# Nanobody substitutions against an archaeal RNA 2',3'-cyclic phosphodiesterase

The target was an archaeal RNA 2',3'-cyclic phosphodiesterase: MDVRTFVSIPIPNTSGLDPFMRDLKGIRGIKPSPTAQMHITLKFIGDIPEEKVDVVEECVLKSVSGISKGRISVKGTGAFPNQKAPRIIWAGVETSLPLEKMSADIGSRLEAEGIPFDTKPFKPHITVARVEGRPDISRILHNYSATEFASFICPAVLIMKSELSPKGATHTIMRMCELR

The starting nanobody, numbered sequentially rather than by an antibody scheme, was: QVQLQESGGGLVQAGGSLRLSCTTSGFTRRILLVSWFRQAPGEEREFVGAIIVVFGSTDYADSVKGRFTISRDNAKNTFYLQMNSLKTEDTAVYYCAAAKSVTYNYRRQEVYDYWGQGTQVTVSS

A model of the two together, with the target as the first chain:
């Protein structure tokens, strides 16, 4: 049985995003992400046999070996590909944790094990909404551009299952890889 | 194989406090979620509260929020349910439960892989 797998850092308390999410909900064409499922994606893997999840766990454990817990600040806003024609609205990430190195090391170890994964460039962010049509979001993004939504100590990297339905994605934590 | 054992139940006056313990043993490194449920006579088992192990984040049923607190022994494998300002409607058998995964449905008993035997709490007026 295949499981749709990704590697993430979860956001333990998203209540600081509530004003931003409330303002976004007022705009037609904005599809908010469930706040309980908000995360930073380190590596998207996709469908793999369920028995391969143990191999993914080993890859992640080795990739974060020796990395101490560290603070992550969820701060600022943006959009992909850009604010004028957005598809994704995001909150920013500030941290001294070596997220880019972690993502790259996970990818190298997955490749060595023959596990395919998404090779798009890593840009740390938290997706807060998806966009349909062409709503004007420039004012809202500007209003929150310097806002710190959350700050927390990152204790672990998670291996997640995603299940898609007409109502959206449901995420399950499958493994927890603790930092030092 | 994971084993859960509750302790700390008993008889208490309304307005009083009790602390329940849930001791986990066996193959515990894959436990990601611990919860308390309760069942009064003739009732269905109901959610009391949960703790997501790595973050220590907690969630509570509305009926107990502000009165009950879940915590974990830092050294180990013991989880606590601190019950304050007890009411007669809190009378029930209290169960500790654990799961190997965390979903948003964790208030539902069906997501739990392991259960303790239960401990009786009786709140007298």
């Amino acid at each position: 049985m295949d499981v749709r797998t990704f590697v993430s850092i979860p956001i333990p308390n998203t209540s600081g995003l509530d004003p931003f999410m409330r303002d976004l909900k007022g705009i037609r064409g904005i599809k908010p992400s469930p706040t309980a499922q908000m995360h930073i994606t380190l590596k998207f893997i996709g469908d793999i046999p369920e028995e391969k999840v143990d191999v993914v766990e080993e890859c992640v454990l080795k990739s974060v070996s020796g990395i101490s817990k560290g603070r992550i600040s969820v701060k600022g806003t943006g959009a992909f590909p850009n604010q004028k024609a957005p598809r994704i609205i995001w909150a920013g990430v500030e941290t001294s944790l070596p997220l880019e190195k972690m993502s790259a090391d996970i990818g190298s170890r997955l490749e060595a094990e023959g596990i395919p994964f998404d090779t798009k460039p890593f840009k740390p962010h938290i997706t807060v909404a998806r966009v349909e049509g062409r709503p004007d979001i420039s004012r809202i993004l500007h209003n929150y551009s310097a806002t710190e939504f959350a700050s927390f100590i990152c204790p672990a990297v998670l291996i997640m299952k995603s299940e898609l339905s007409p109502k959206g994605a449901t995420h399950t934590i499958m493994r927890m890889c603790e930092l030092r | 194989q994971v084993q859960l054992q509750e302790s700390g139940g008993g008889l208490v006056q309304a307005g009083g406090s009790l602390r329940l313990s849930c001791t986990t043993s066996g193959f515990t490194r894959r436990i990601l979620l611990v919860s308390w449920f309760r069942q009064a006579p003739g009732e269905e088992r109901e959610f009391v509260g949960a703790i997501i192990v790595v973050f220590g984040s907690t969630d509570y049923a509305d009926s107990v929020k502000g009165r009950f607190t879940i915590s974990r022994d830092n050294a180990k494998n013991t989880f606590y349910l601190q019950m304050n300002s007890l009411k007669t409607e809190d009378t029930a058998v209290y169960y500790c439960a654990a799961a190997k995964s965390v979903t948003y449905n964790y208030r539902r008993q069906e997501v739990y892989d392991y259960w303790g035997q239960g401990t009786q709490v009786t709140v007298s007026s």

However plausible, all structures and binding effects here were computed rather than measured.

## Ser101 to Arg

The starting design served as the template, the best design so far. In its CDR3, Ser101, which grazed target Thr172 and Ile173, became Arg. With this substitution, the binder likely ranked below the template. No reliable pose emerged, but a long, charged side chain may have been hard to accommodate here.

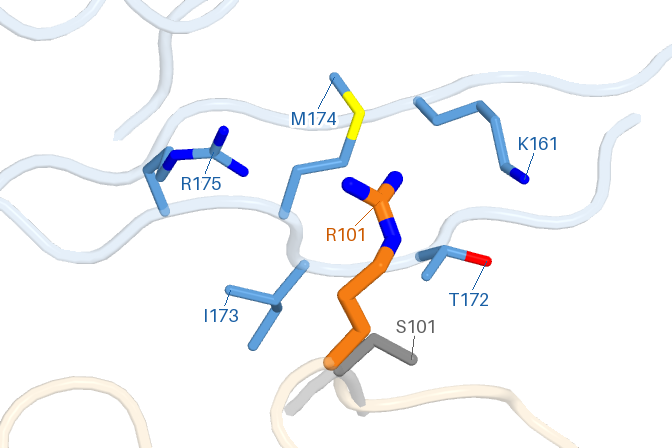
Ser101 to Arg laid onto the template's pose, with the old side chain gray, the new one orange, and target residues, including Thr172 and Ile173, blue. Here and below, any dashes link polar atoms that lie close in one sampled model; the text goes by what most predictions agree on, which may be fewer bonds.

## Arg30 to Trp

Arg30 in CDR1 formed salt bridges with the target's helical Asp54 and Glu57, and lay against target Arg175 despite their like charges. The Trp variant's affinity was estimated to be lower than the template's. Its placement was uncertain, but a neutral ring could not have kept the salt bridges.

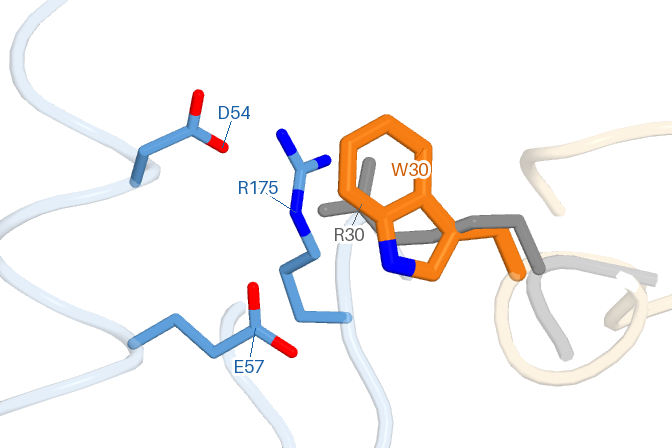
Arg30 to Trp beside target Asp54, Glu57 and Arg175.

## Val54 to Leu

Consider Val54 to Leu, at a CDR2 position that rested on target Met176. It was predicted to hurt binding. The candidate had no dependable pose, so crowding by the longer side chain was only a possible explanation.

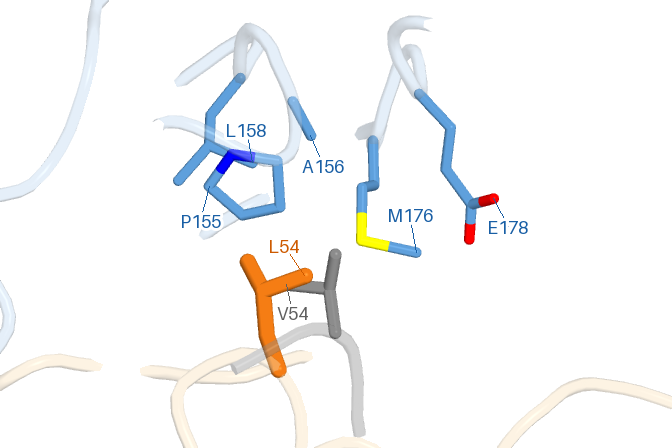
Val54 to Leu near target Leu158, Met176 and Glu178.

## Val54 to Phe

The same valine, against target Met176, was next replaced by Phe. What this did to predicted binding was weaken it. The contacts were again unresolved, but the two larger hydrophobic replacements together suggested limited room.

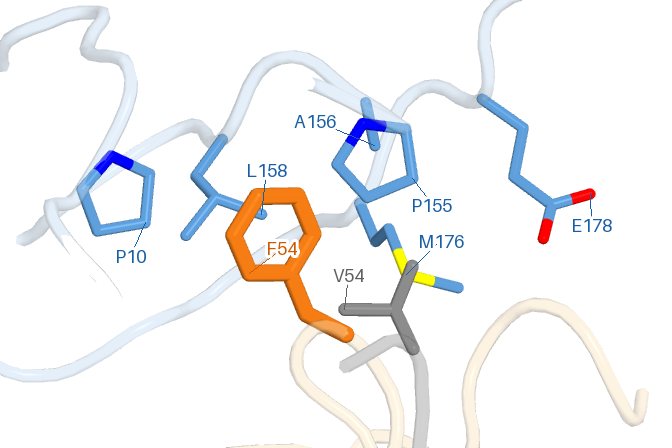
Val54 to Phe near target Pro10, Leu158 and Met176.

## Arg30 to Ser and Val102 to Leu

This candidate replaced the salt-bridging Arg30 with Ser and CDR3's Val102 with Leu. Val102 had packed against target Ile173 and shared a backbone hydrogen bond with it. With both substitutions, the binder likely ranked below the template. No trustworthy pose was found, and this comparison could not divide the blame.

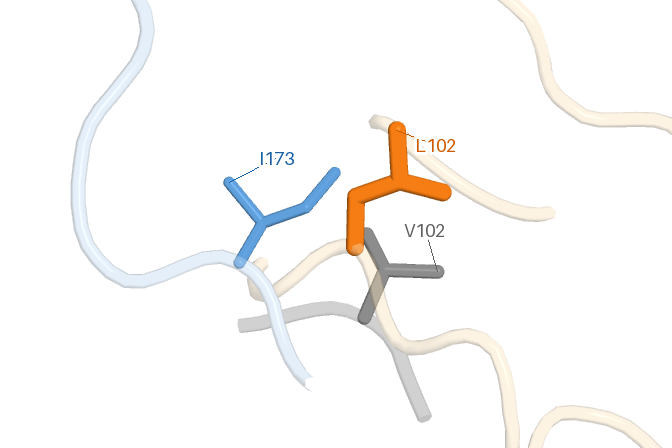
Val102 to Leu, one of the paired substitutions, beside target Ile173.

## Arg30 to Tyr

Tyr took the place of Arg30, the partner of target Asp54 and Glu57. This variant's estimated affinity fell below the template's. Its geometry remained uncertain, but Trp, Ser and Tyr all lacked the positive charge that probably suited this acidic patch.

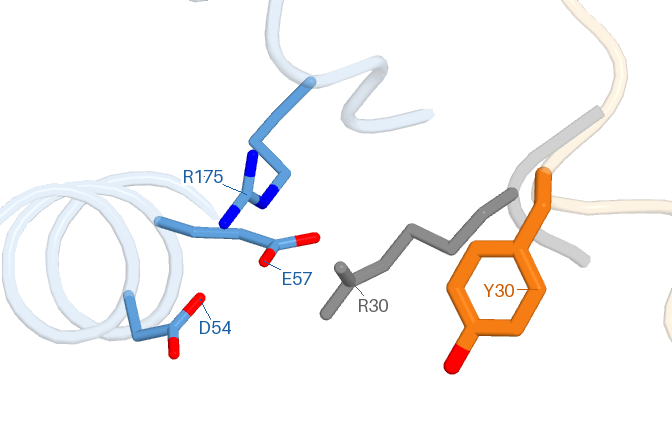
Arg30 to Tyr with target Asp54, Glu57 and Arg175.

## Val102 to His

Now take Val102 to His, at the backbone contact with target Ile173. It hurt predicted binding and left no convincing pose. A bulkier, polar ring plausibly matched isoleucine less well than valine did. The starting design remained the template.

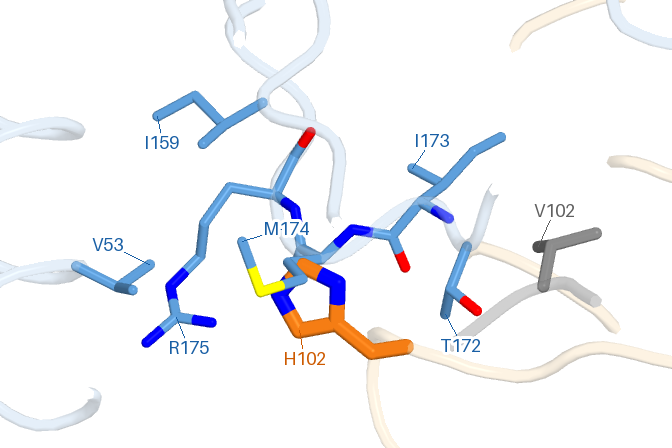
Val102 to His laid onto the template's pose, near target Thr172, Ile173 and Met174.

## Thr103 to Pro

Thr103 in CDR3, which leaned on target Thr172, became Pro. What the substitution did to modelled binding was strengthen it. Proline kept the same contact, so its ring may have helped by restricting the backbone to a suitable shape. Pro103 was carried forward.

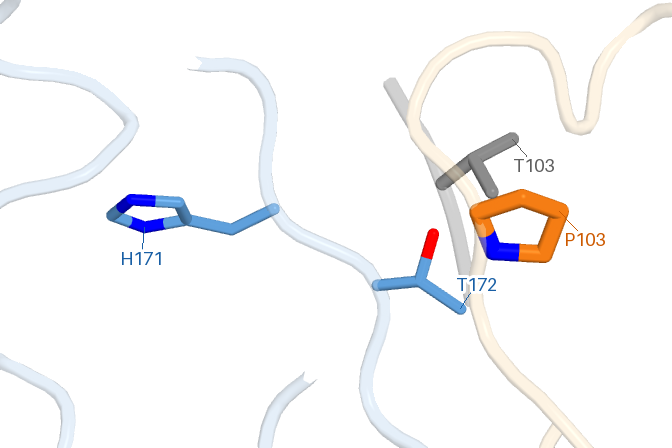
Thr103 to Pro beside target His171 and Thr172.

## Arg29 to Lys

Arg29 in CDR1 only brushed target Glu57. With Lys there, the binder likely ranked alongside the template. Lys29 made no lasting contact, while binder Val54 gained one with target Glu178. A charge-preserving change at the periphery seemed to matter little, and it was not kept.

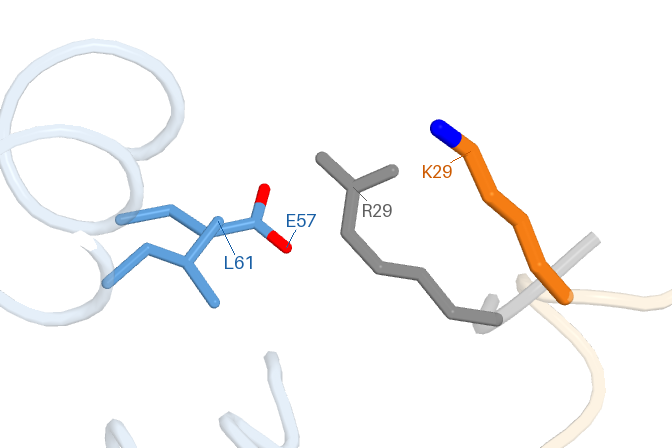
Arg29 to Lys near target Glu57 and Leu61.

## Pro103 to Ala

The template's Pro103, seated on target Thr172, became Ala. The variant's affinity was estimated to be far lower than the template's. Alanine scarcely reached Thr172, and probably gave up both packing and proline's backbone restraint.

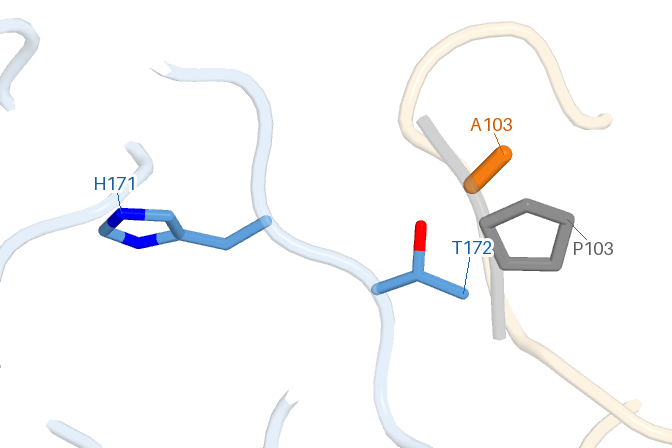
Pro103 to Ala beside target His171 and Thr172.

## Phe55 to Leu

Turn to Phe55 to Leu in CDR2, where the ring had contacted target Pro10, Pro12 and Leu158. It was predicted to help binding. Leu55 met target Pro10 and Met176, and binder Val54 gained packing against target Glu178. The smaller hydrophobic side chain may have let the loop settle closer to the target's strands. Leu55 joined the template.

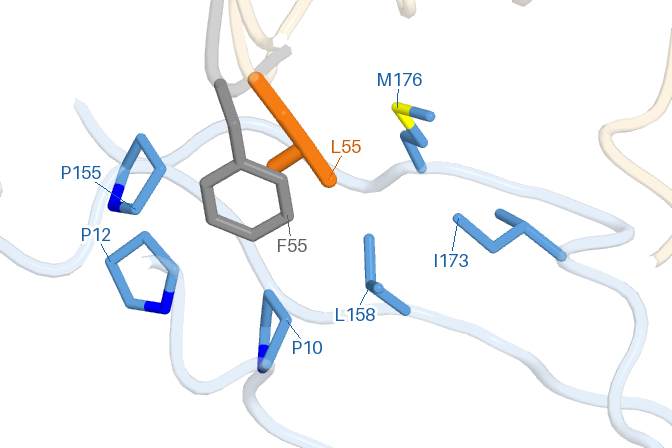
Phe55 to Leu among target Pro10, Pro12, Leu158 and Met176.

## Ile52 to Met

Ile52 in CDR2, in faint contact with target Met176, became Met. The computed effect was to weaken binding. Met52 made an equally faint contact with target Ile173, a shift that did not explain the loss.

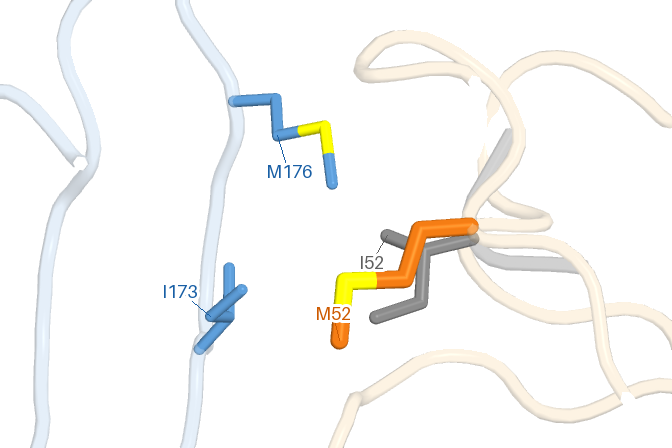
Ile52 to Met near target Ile173 and Met176.

## Val102 to Leu

Val102, hydrogen-bonded to and packed against target Ile173, now became Leu on its own. With this substitution, the binder likely ranked far below the template. No pose could be trusted. Both Leu and His are larger than valine and lack its beta branching, which may have supported the extended backbone needed to pair with the target strand.

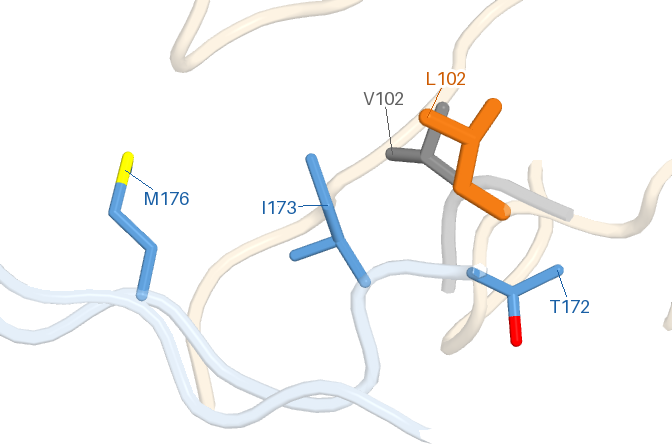
Val102 to Leu near target Thr172, Ile173 and Met176.

## Leu32 to Phe

Leu32 in CDR1 nestled against target Ile173, Arg175 and Met176. The Phe variant's estimated affinity was far below the template's. Its binding mode was unresolved, though a rigid ring may have been too bulky for this spot.

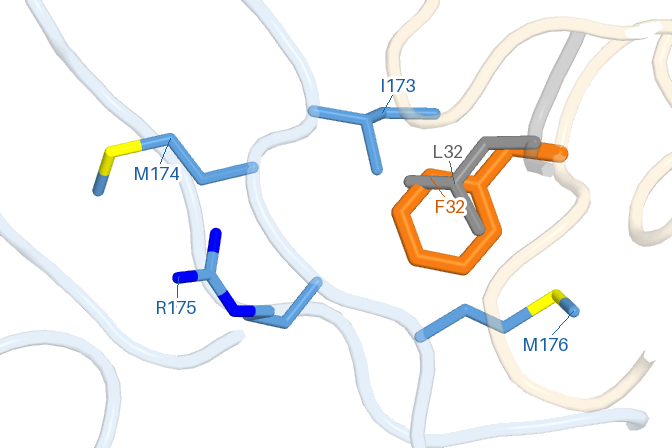
Leu32 to Phe beside target Ile173, Arg175 and Met176.

## Tyr104 to Pro

Consider Tyr104 to Pro in CDR3, where tyrosine had rested on target Thr170. It helped predicted binding. Pro104 only skimmed target Thr170, His171 and Thr172, so contacts alone did not account for the gain. A second consecutive proline may have stiffened the loop, and it was carried forward.

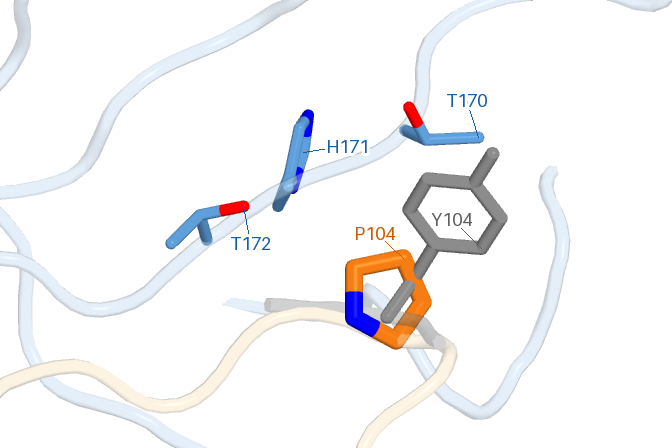
Tyr104 to Pro along target Thr170, His171 and Thr172.

## Ser101 to Ile and Tyr112 to Gln

In CDR3, Ser101, which grazed target Thr172 and Ile173, became Ile, while Tyr112, with no stable target contact, became Gln. What the pair did to modelled binding was strengthen it. Ile101 packed against target Thr172 and Met174, binder Pro104 settled onto target His171, and Gln112 still lacked a steady partner. Added hydrophobic packing was a plausible cause, but neither substitution was tested alone. Both entered the template.

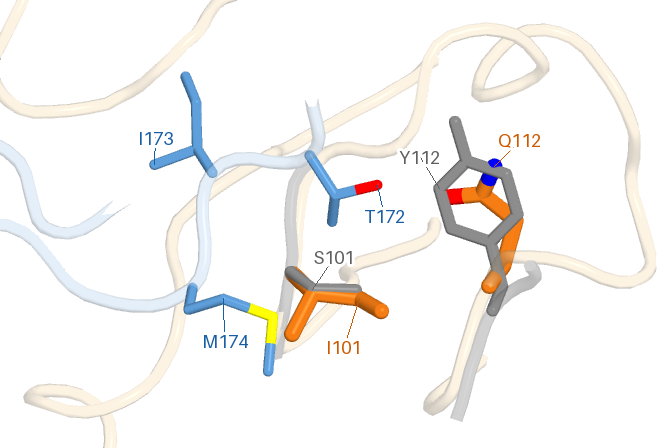
The Ser101 to Ile and Tyr112 to Gln candidate, with target Thr172, Ile173 and Met174.

## Leu32 to Met

Leu32, spanning target Ile173, Arg175 and Met176, became Met. With this substitution, the binder likely ranked far below the template. Met32 retained only Met176, and binder Ile101 lost target Met174, although binder Arg30 gained a salt bridge to target Glu57 and packing against target Arg175. Alongside the Phe result, this suggested that leucine's shape mattered beyond its hydrophobicity.

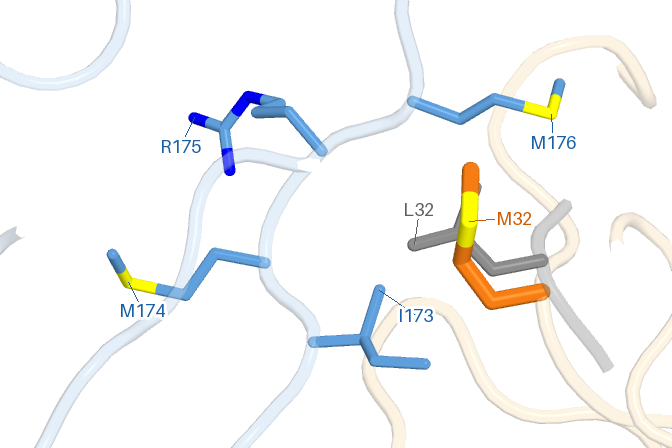
Leu32 to Met beside target Ile173, Met174, Arg175 and Met176.

## Lys100 to Arg

Lys100 in CDR3 lightly touched target Met174. The Arg variant's affinity was estimated to be close to the template's. Arg100 kept the same charge and marginal contact, which probably explained the tie, and the template stayed unchanged.

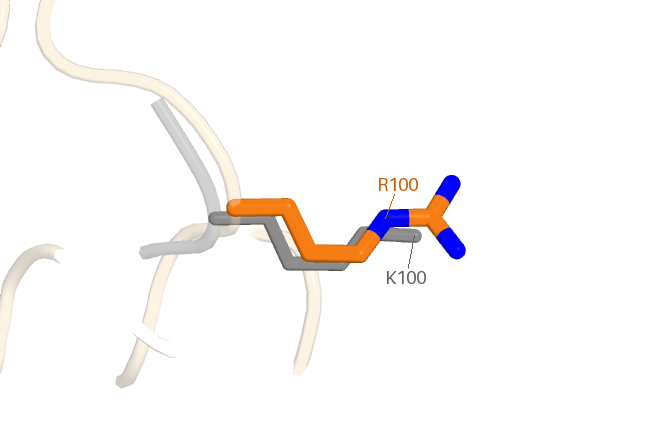
Lys100 to Arg, with no target residue close enough to be drawn.

## The overall best design

The best design carried Phe55 to Leu, Ser101 to Ile, Thr103 to Pro, Tyr104 to Pro and Tyr112 to Gln. It was predicted to bind far better than the start, with a confidently modelled interface.

Its sequence was: QVQLQESGGGLVQAGGSLRLSCTTSGFTRRILLVSWFRQAPGEEREFVGAIIVVLGSTDYADSVKGRFTISRDNAKNTFYLQMNSLKTEDTAVYYCAAAKIVPPNYRRQEVQDYWGQGTQVTVSS

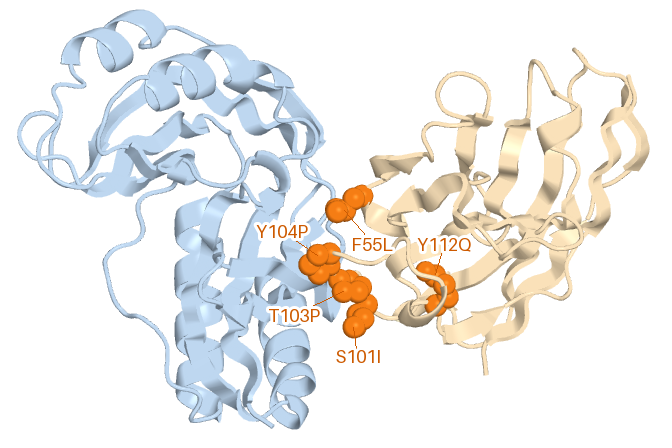
The whole final complex, with the target pale blue, the binder pale orange, and side chains that differ from the start as orange spheres.

## What this target wants from a binder

The predictions favored closely fitted hydrophobic side chains along the target strand from Thr170 to Glu178. Binder Val102 paired its backbone with target Ile173, while binder Leu32 covered target Ile173, Arg175 and Met176. Even conservative replacements at these two positions carried large predicted costs.

In CDR3, the models preferred Pro103 and Pro104, against target Thr172 and His171 respectively. Binder Ile101 added packing against target Thr172 and Met174, though it was assessed only together with Gln112. In CDR2, they favored aliphatic Ile52, Val54 and Leu55 around target Met176, with Leu55 also reaching target Pro10 and Leu158. At binder position 30 they favored a positive Arg, salt-bridged to target Asp54 in the final model.

On the binder, the predictions argued against removing that charge, enlarging Val54 or Val102, putting Phe or Met at position 32, or using Met at 52, Arg at 101 or Ala at 103.